The epsilon chain of ATP synthase from a Thermoleophilia bacterium posed a problem of mixed chemistry. The site lay mostly on β-strands, where valine, proline and phenylalanine side chains sat among polar and acidic groups. A binder had to cover the nonpolar surface without leaving those neighbors buried and unpaired.

Target sequence: MAEFTLFPAKVVTPEGIAFDGEVQQLEVTSSAGGLGILARRSPVVADLKMGHIRAQLADGSWKVWASAEGFAQASDSTATIVVEDAIALQDIVASTATEWAQTGRERLAAAGDDVAEAKAAAHEVAWGEHLLALQGTETLTKH

Starting minibinder, 63 residues: SEYKKILKKILKRAERMIDRGLLSEDSKEIIEKYEDYLDEDLDDDEVLELIQELIDFLADKFQ

Here is the predicted structure of the unmutated complex.
């Protein structure tokens, strides 16, 4: 049962469209803090930081992704979320995320004076650690 | 304006995405076009619409 007006929302990543469907509401992680999006509200634009995306579906259930940096806009009755990566909480594999973070630490230690490599490695660590932190947060799917 | 600060952040992120191979190289012309708007005397509603256009354009430019 929908308690709010449904509106189309799309979550786009370099790997493809992570979500394309109708939602009652969205929550994204803006650089200024958590940001909620509902139908028929004032237009919204935001720069996104590493965090999560929450979408309430028509049946009232929530779908949640760990999300990397990106940007979002919501117009009169549609929303587009563009992020560098998104993975549904149910798809996070803890051992894989741990290995990813460890690989990032090794890359960072080996980067030396290569600033671009050091930044990429540090981001890989942060992303892996973020996935591990979110995997244990089942309360994001309950509301 | 606050919206121009957001536009700057989005443009910087888009440039980094191009450098990392996440956005196509033809996105550079789009970024340059929207960078020029930062120097114009635009009100908040106009900048907001530009940002929405920019995000929709960039959503189609992922590799």
């Amino acid at each position: 049962m929908a308690e709010f007006t449904l509106f189309p929302a799309k979550v786009v990543t370099p790997e493809g469209i992570a979500f394309d469907g109708e939602v009652q509401q969205l929550e994204v992680t803006s650089s200024a803090g958590g940001l909620g999006i509902l139908a028929r509200r004032s237009p919204v634009v935001a720069d996104l930081k590493m965090g999560h995306i929450r979408a309430q579906l028509a049946d009232g259930s929530w779908k949640v992704w760990a999300s990397a940096e990106g940007f979002a806009q919501a117009s009169d009755s549609t929303a587009t979320i563009v992020v560098e990566d998104a993975i549904a909480l149910q798809d996070i594999v803890a051992s894989t995320a741990t290995e990813w973070a460890q690989t990032g630490r090794e890359r960072l230690a080996a980067a030396g004076d290569d600033v671009a490599e050091a930044k990429a490695a540090a981001h890989e660590v942060a992303w892996g650690e973020h996935l591990l932190a979110l995997q244990g947060t089942e309360t994001l799917t309950k509301h | 304006s606050e919206y121009k600060k957001i536009l700057k952040k989005i443009l910087k992120r888009a440039e980094r995405m191009i450098d990392r191979g996440l956005l196509s190289e033809d996105s550079k012309e789009i970024i340059e076009k929207y960078e020029d708007y930062l120097d114009e005397d635009l009100d908040d509603d106009e900048v907001l619409e530009l940002i929405q256009e920019l995000i929709d354009f960039l959503a189609d430019k992922f590799q």

Every structure and binding outcome described here was predicted by computation, and none was measured.

In the starting model, binder helix 1 ran past target V45, D47, F71 and E84, while helix 3 stretched from target P43 and V45 across Q73 to V12 and P14. Each variant was made from the incumbent, the best design up to that point, and compared with it. Mutations always refer to the binder, and they were carried forward only when a variant became the incumbent.

## Variant 1: I10L/E40M

Binder I10, in helix 1, packed against target F71, whereas the loop residue E40 had no stable contact. I10L/E40M was predicted to boost binding and became the incumbent. L10 still met F71, now joined by binder I6 and K9, and K9 replaced binder R13 in the salt bridge to target D47. Leucine may have fitted the ring better, although neither mutation was tested alone.

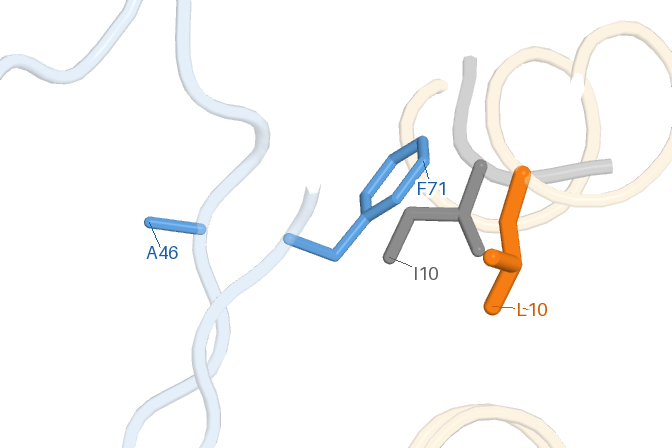
I10L beside target A46 and F71, with the old side chain gray, the new one orange and target residues blue. Dashes in these pictures mark polar contacts in a single prediction; the discussion ignores those that don't recur across predictions.

## Variant 2: Q52A/I55T/D56Q

In helix 3, Q52 lay against target V45 and Q73, I55 touched target F71 and Q73, and D56 hydrogen-bonded to Q73. Predicted binding was essentially unchanged by Q52A/I55T/D56Q. A52 and T55 still touched Q73, but T55 left F71 for target T80, which Q56 only grazed. New bonds from binder R13 to target D47 and G70 may have offset the losses.

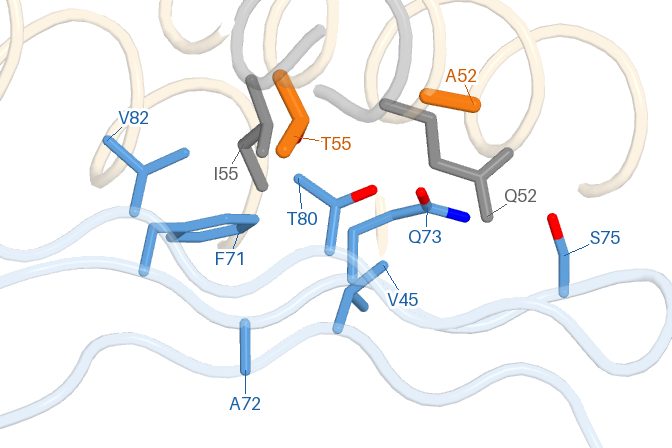
I55T and Q52A, with target residues including V45, F71, Q73 and T80.

## Variant 3: Y3I/R20L/Q52N

This variant altered Y3, which rested on target V45, R20, which paired with target E84, and Q52, which contacted target V45 and Q73. It scored far below the incumbent. I3 made no lasting contact, L20 touched target A120 instead of E84, and N52 hydrogen-bonded to Q73 while binder D56 ceased to. Losing both aromatic packing and a salt bridge plausibly loosened helix 1.

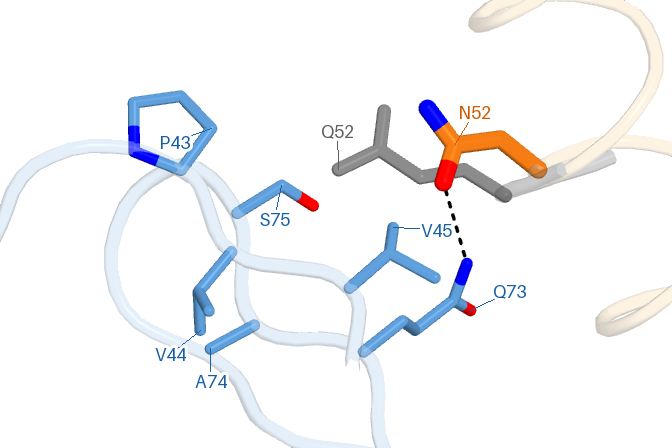
Q52N near target V45, Q73 and A74.

## Variant 4: L48Q

L48, early in helix 3, sat against target V45. On its own, L48Q was expected to reduce affinity. The glutamine only brushed target P43 and V45, suggesting that in this background it gave up nonpolar packing without finding a polar partner.

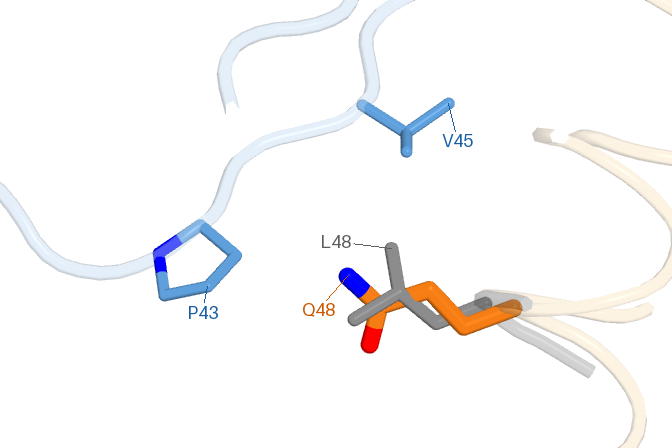
L48Q beside target P43 and V45.

## Variant 5: L58V/F62A

Late in helix 3, L58 lightly touched target V82, and F62 covered target V12, T13, P14 and V82. Predicted binding was sharply reduced by L58V/F62A. V58 kept its faint contact, but A62 merely skimmed target residues V12 to G16. Removal of the phenyl ring from this largely nonpolar patch was the likelier cause, though the pair did not isolate it.

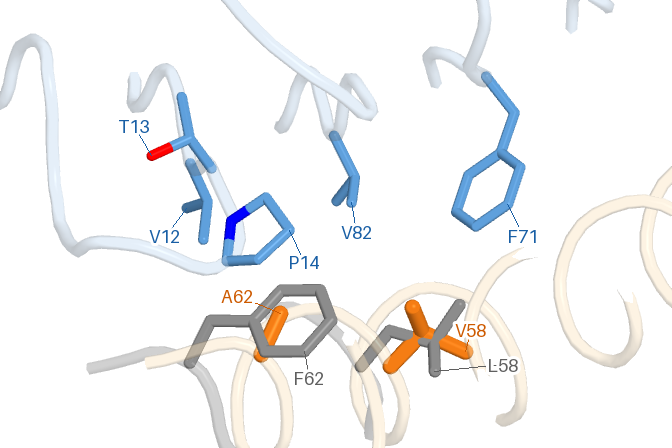
F62A and L58V with target V12, T13, P14, F71 and V82.

## Variant 6: A59L

A59L enlarged a helix 3 alanine that abutted target V12. The mutation was predicted to diminish binding greatly. L59 still reached V12, but more distant contacts disappeared, including binder Y3 with target V45 and binder D56 with target Q73. The larger side chain probably wedged the binder away from the strands.

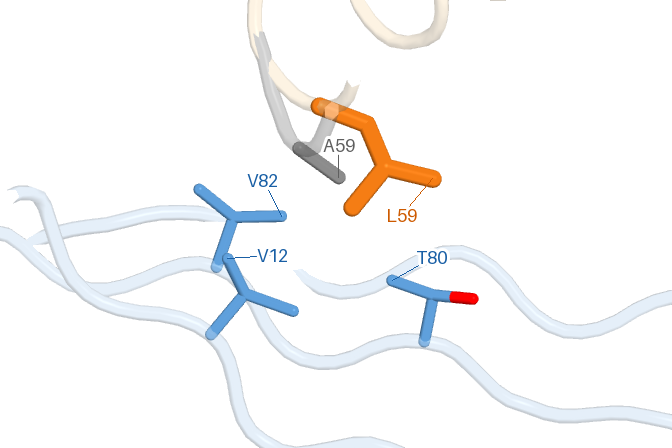
A59L among target V12, T80 and V82.

## Variant 7: Y3S/L10R

Y3S/L10R placed polar side chains where helix 1 had contacted target V45 through Y3 and target F71 through L10. The variant scored far below the incumbent. It could not be placed reliably on the target, so its contacts were unknown. Burying a charge beside F71 while removing an aromatic ring may have disrupted the nonpolar face.

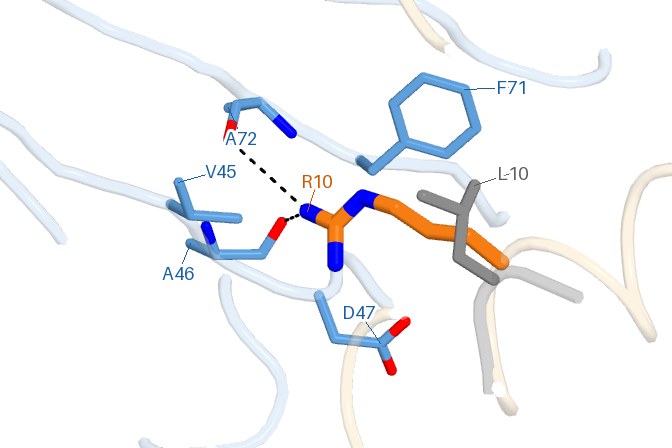
L10R with target residues including V45, D47 and F71.

## Variant 8: Q63S

The binder's C-terminal Q63 leaned on target I17. Predicted binding was improved by Q63S, and this variant became the incumbent. Serine kept the I17 contact. Elsewhere, binder Q52 gained a hydrogen bond to the backbone of target A74, and binder L48 lost contact with target V45. These distant shifts did not clearly explain the gain.

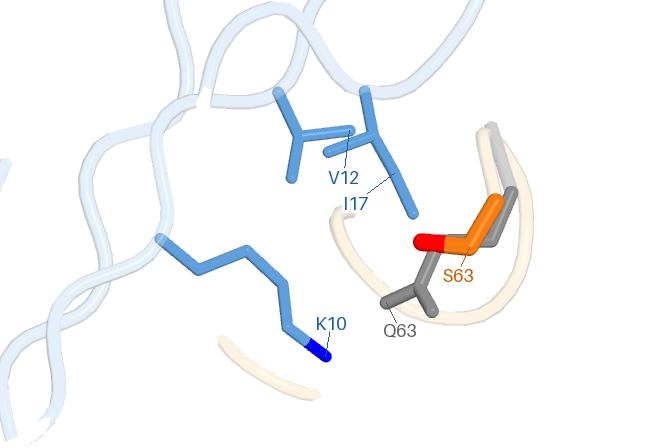
Q63S near target K10, V12 and I17.

## Variant 9: L10F/F62Y

L10F/F62Y enlarged both L10, which faced target F71, and F62, which lay over target V12, T13, P14 and V82. The pair was expected to reduce affinity substantially. Both new rings kept the same partners, yet binder Y3, I6 and K9 each lost a packing contact. Crowding at position 10 or the cost of burying a hydroxyl at 62 could have been responsible.

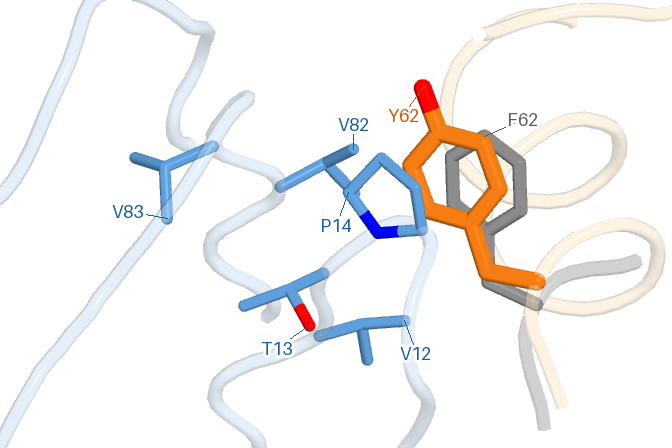
F62Y with target V12, T13, P14, V82 and V83.

## Variant 10: A59I

A59I put a β-branched side chain in place of the methyl group touching target V12. Predicted binding was greatly reduced. I59 met target T80 and V82 instead, while binder Q52 lost its hydrogen bonds and binder Y3 left target V45. As with leucine, the space beneath helix 3 appeared too small for the added bulk.

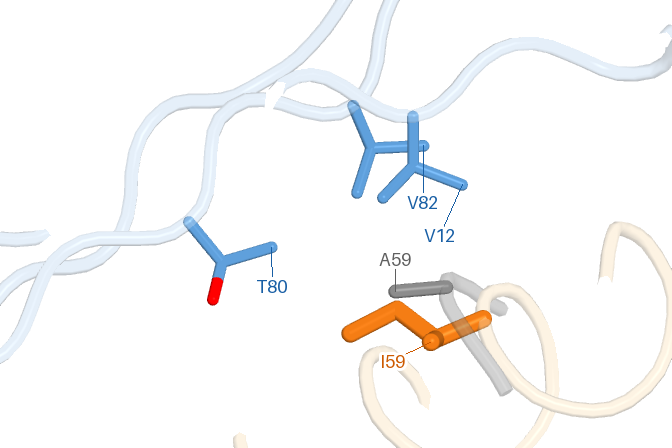
A59I among target V12, T80 and V82.

## Variant 11: I55L/F57M/F62L

Of these helix 3 residues, I55 contacted target F71, Q73 and T80, F57 had no persistent partner, and F62 covered the patch around target V12. The triple mutant scored far below the incumbent. L55 no longer reached T80, and L62 fell short of target V82. Thinner packing along the helix was a plausible cause, although the individual contributions were unresolved.

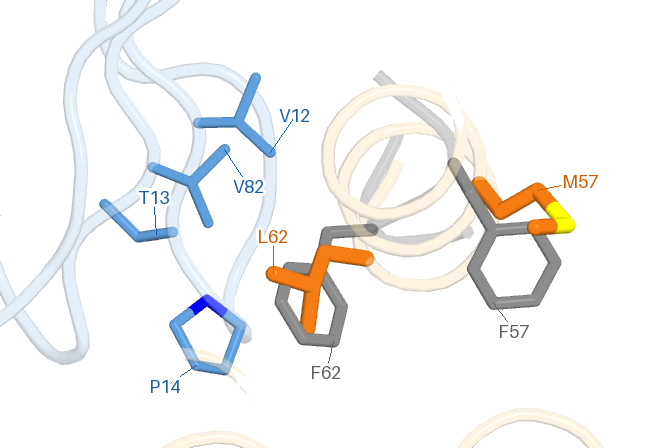
F62L and F57M with target V12, T13, P14 and V82.

## Variant 12: F62V

F62V changed only the residue spanning target V12, T13, P14 and V82. It was predicted to diminish binding. Valine retained the first three partners but missed V82, and binder A59 and S63 lost their contacts with target V12 and I17. Hydrophobicity alone seemed insufficient here without the reach of the phenyl ring.

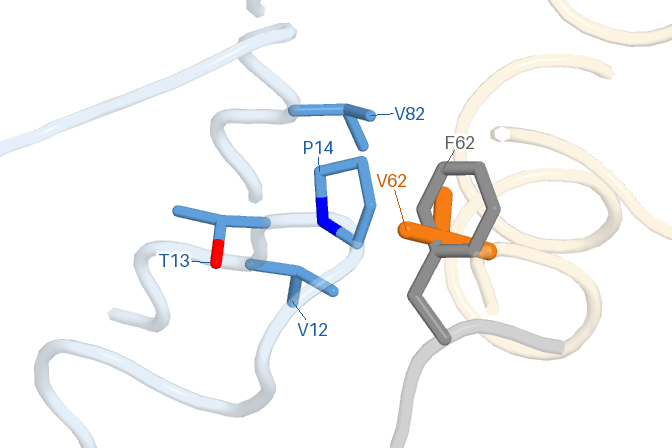
F62V with target V12, T13, P14 and V82.

## Variant 13: K5R/L48Q/Q52A

K5, in helix 1, had no stable contact, L48 touched target P43, and Q52 lay on target V45 and Q73 while hydrogen-bonding to Q73 and the A74 backbone. K5R/L48Q/Q52A was expected to enhance affinity and became the incumbent.

R5 formed a salt bridge with target D47, and A52 stayed against Q73. Q48 now packed against P43 and V45 and hydrogen-bonded to the P43 backbone. Because L48Q alone had scored below an earlier incumbent, either the other mutations outweighed it or the new surroundings, perhaps the smaller residue one turn away, let glutamine settle.

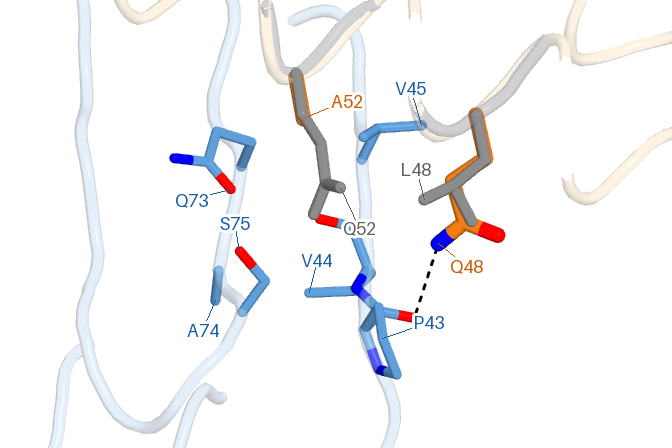
Q52A and L48Q near target P43, V45, Q73 and A74.

## Variant 14: L10M/R20N/A52G

Before mutation, L10 contacted target F71, R20 paired with target E84, and A52 touched target Q73. With L10M/R20N/A52G, predicted binding was reduced. M10 stayed on F71 and the G52 backbone hydrogen-bonded to Q73, but N20 had no partner and binder D56 lost its bond to target T80. The missing salt bridge and glycine's poor helix propensity were both possible causes.

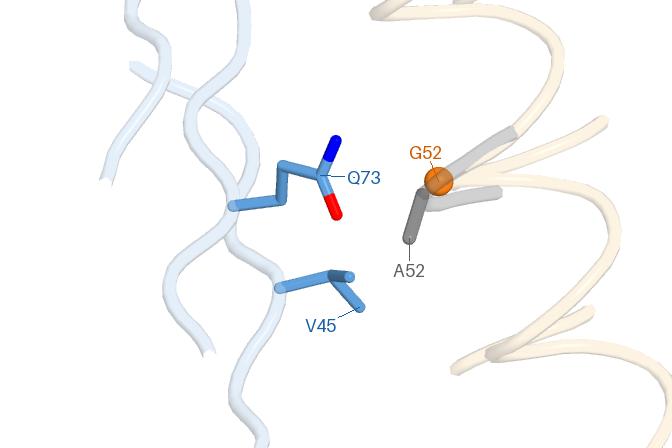
A52G beside target V45 and Q73.

## Variant 15: R13A/V47T/I55V

R13, in helix 1, lay against target F71 and formed a salt bridge with target E84. In helix 3, V47 had no regular contact, and I55 touched target F71, A72, Q73 and T80. R13A/V47T/I55V scored about level with the incumbent. A13 retained F71, V55 retained Q73 and T80, and binder T47 remained unengaged. The lost salt bridge appeared dispensable, possibly because binder R20 still paired with E84.

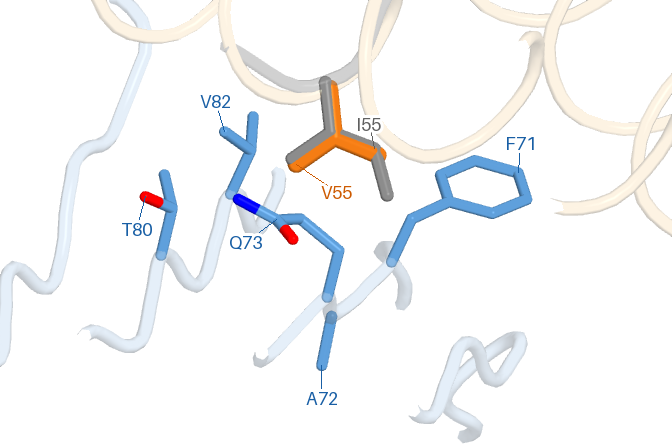
I55V with target F71, A72, Q73, T80 and V82.

## Variant 16: E15K

E15K reversed the charge of a helix 1 residue that did not engage the target. Predicted binding was effectively unchanged. Lysine also found no partner, consistent with a position facing solvent.

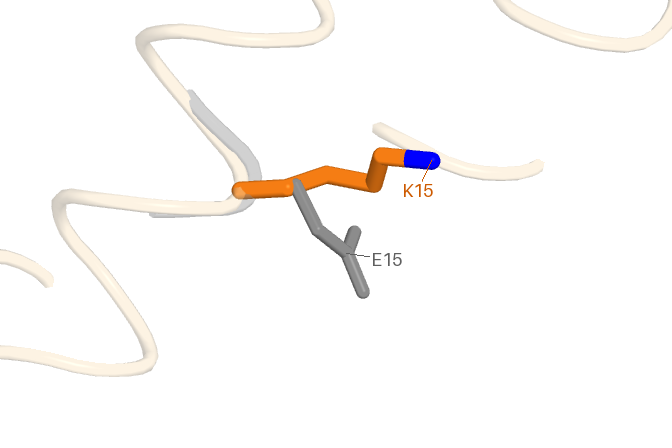
E15K, with no target residue near enough to be drawn.

## Variant 17: Q48I/I51F

In helix 3, Q48 hydrogen-bonded to target P43, and both Q48 and I51 touched target V45. Q48I/I51F was expected to leave affinity about the same. I48 packed against P43 and V45 without the hydrogen bond, and F51 spread from V45 to target F71, A72 and Q73. Binder I55 lost F71 and A72, so the ring may have mostly redistributed existing packing.

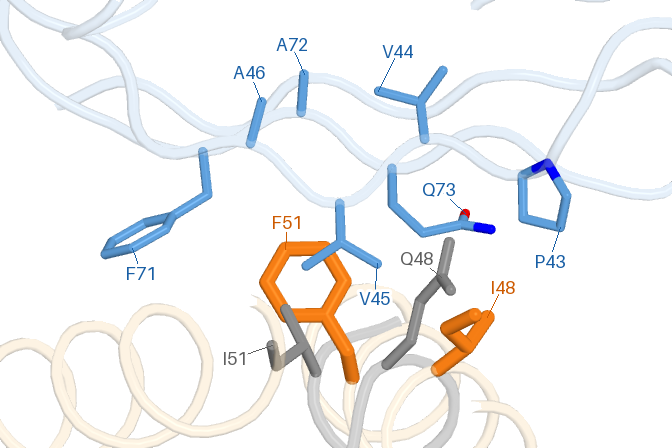
I51F and Q48I near target P43, V45, F71, A72 and Q73.

## Variant 18: I6N/A59V/F62W

I6, in helix 1, rested on target D47 and F71, A59 on target V12, and F62 on target V12, T13, P14 and V82. Together, I6N/A59V/F62W was predicted to diminish binding severely. N6 touched target V45 and F71, V59 kept V12, and W62 missed V82. Binder R5 and K9 lost their salt bridges to D47, although binder R13 gained one. Crowding at 59 would fit the earlier results, but any of the three mutations could have contributed.

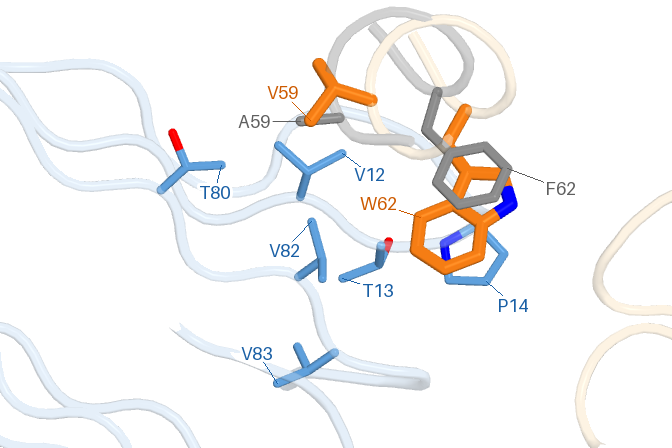
F62W and A59V near target V12, P14, T80 and V82.

## Variant 19: D56Q

D56, in helix 3, hydrogen-bonded to target Q73 and T80. D56Q scored roughly even with the incumbent and was not retained. Glutamine kept only the bond to T80, suggesting that neither the negative charge nor the bond to Q73 was essential.

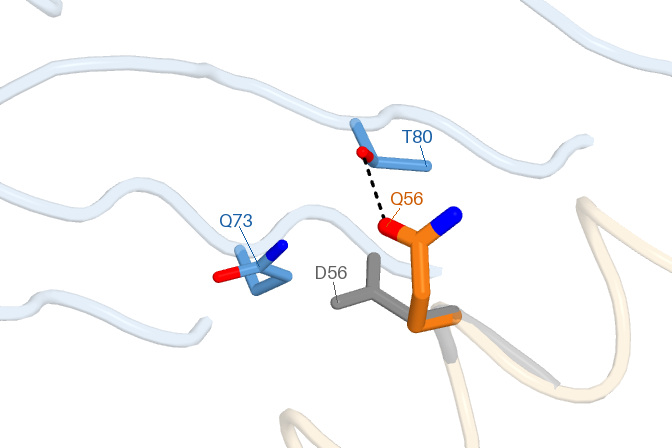
D56Q beside target Q73 and T80.

## The resulting design and the target's preferences

Variant 13 was the best design overall. It carried K5R/I10L/E40M/L48Q/Q52A/Q63S, scored far above the starting minibinder, and had a confidently predicted interface.

Final sequence: SEYKRILKKLLKRAERMIDRGLLSEDSKEIIEKYEDYLDMDLDDDEVQELIAELIDFLADKFS

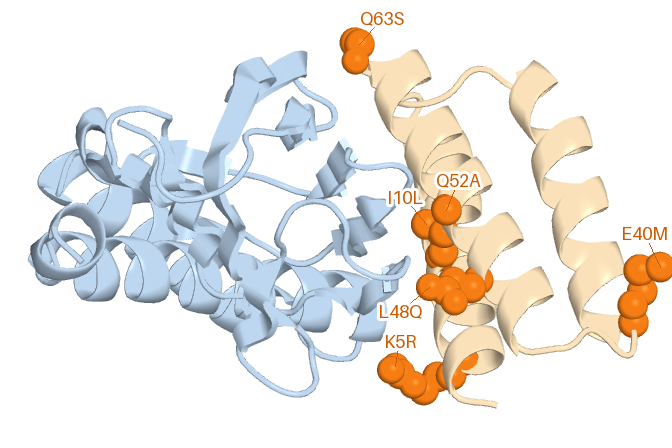
The whole final complex, with the target pale blue, the binder pale orange and side chains that differ from the start as orange spheres.

The predictions favored a closely fitted nonpolar face, and the clearest evidence came from the end of binder helix 3. Position 62 was best served by phenylalanine, spanning target V12, T13, P14 and V82, and position 59 by a small alanine against V12. Every variant that altered either scored below its incumbent. In helix 1, the favored arrangement placed binder Y3 on target V45 and binder I6 and L10 on target F71, although this rested on combined mutations.

Around that core, the predictions favored basic residues facing the target's acids, with binder R5 and K9 at target D47 and binder R20 at target E84. The stretch of helix 3 comprising binder positions 48, 51, 52, 55 and 56 tolerated more variety, and glutamine at 48 appeared acceptable where it could bond to the backbone of target P43. The changes to avoid were added bulk at 59 and replacement of the phenyl ring at 62, followed, less certainly, by polar substitutions on the nonpolar face of helix 1 and removal of the charge at 20.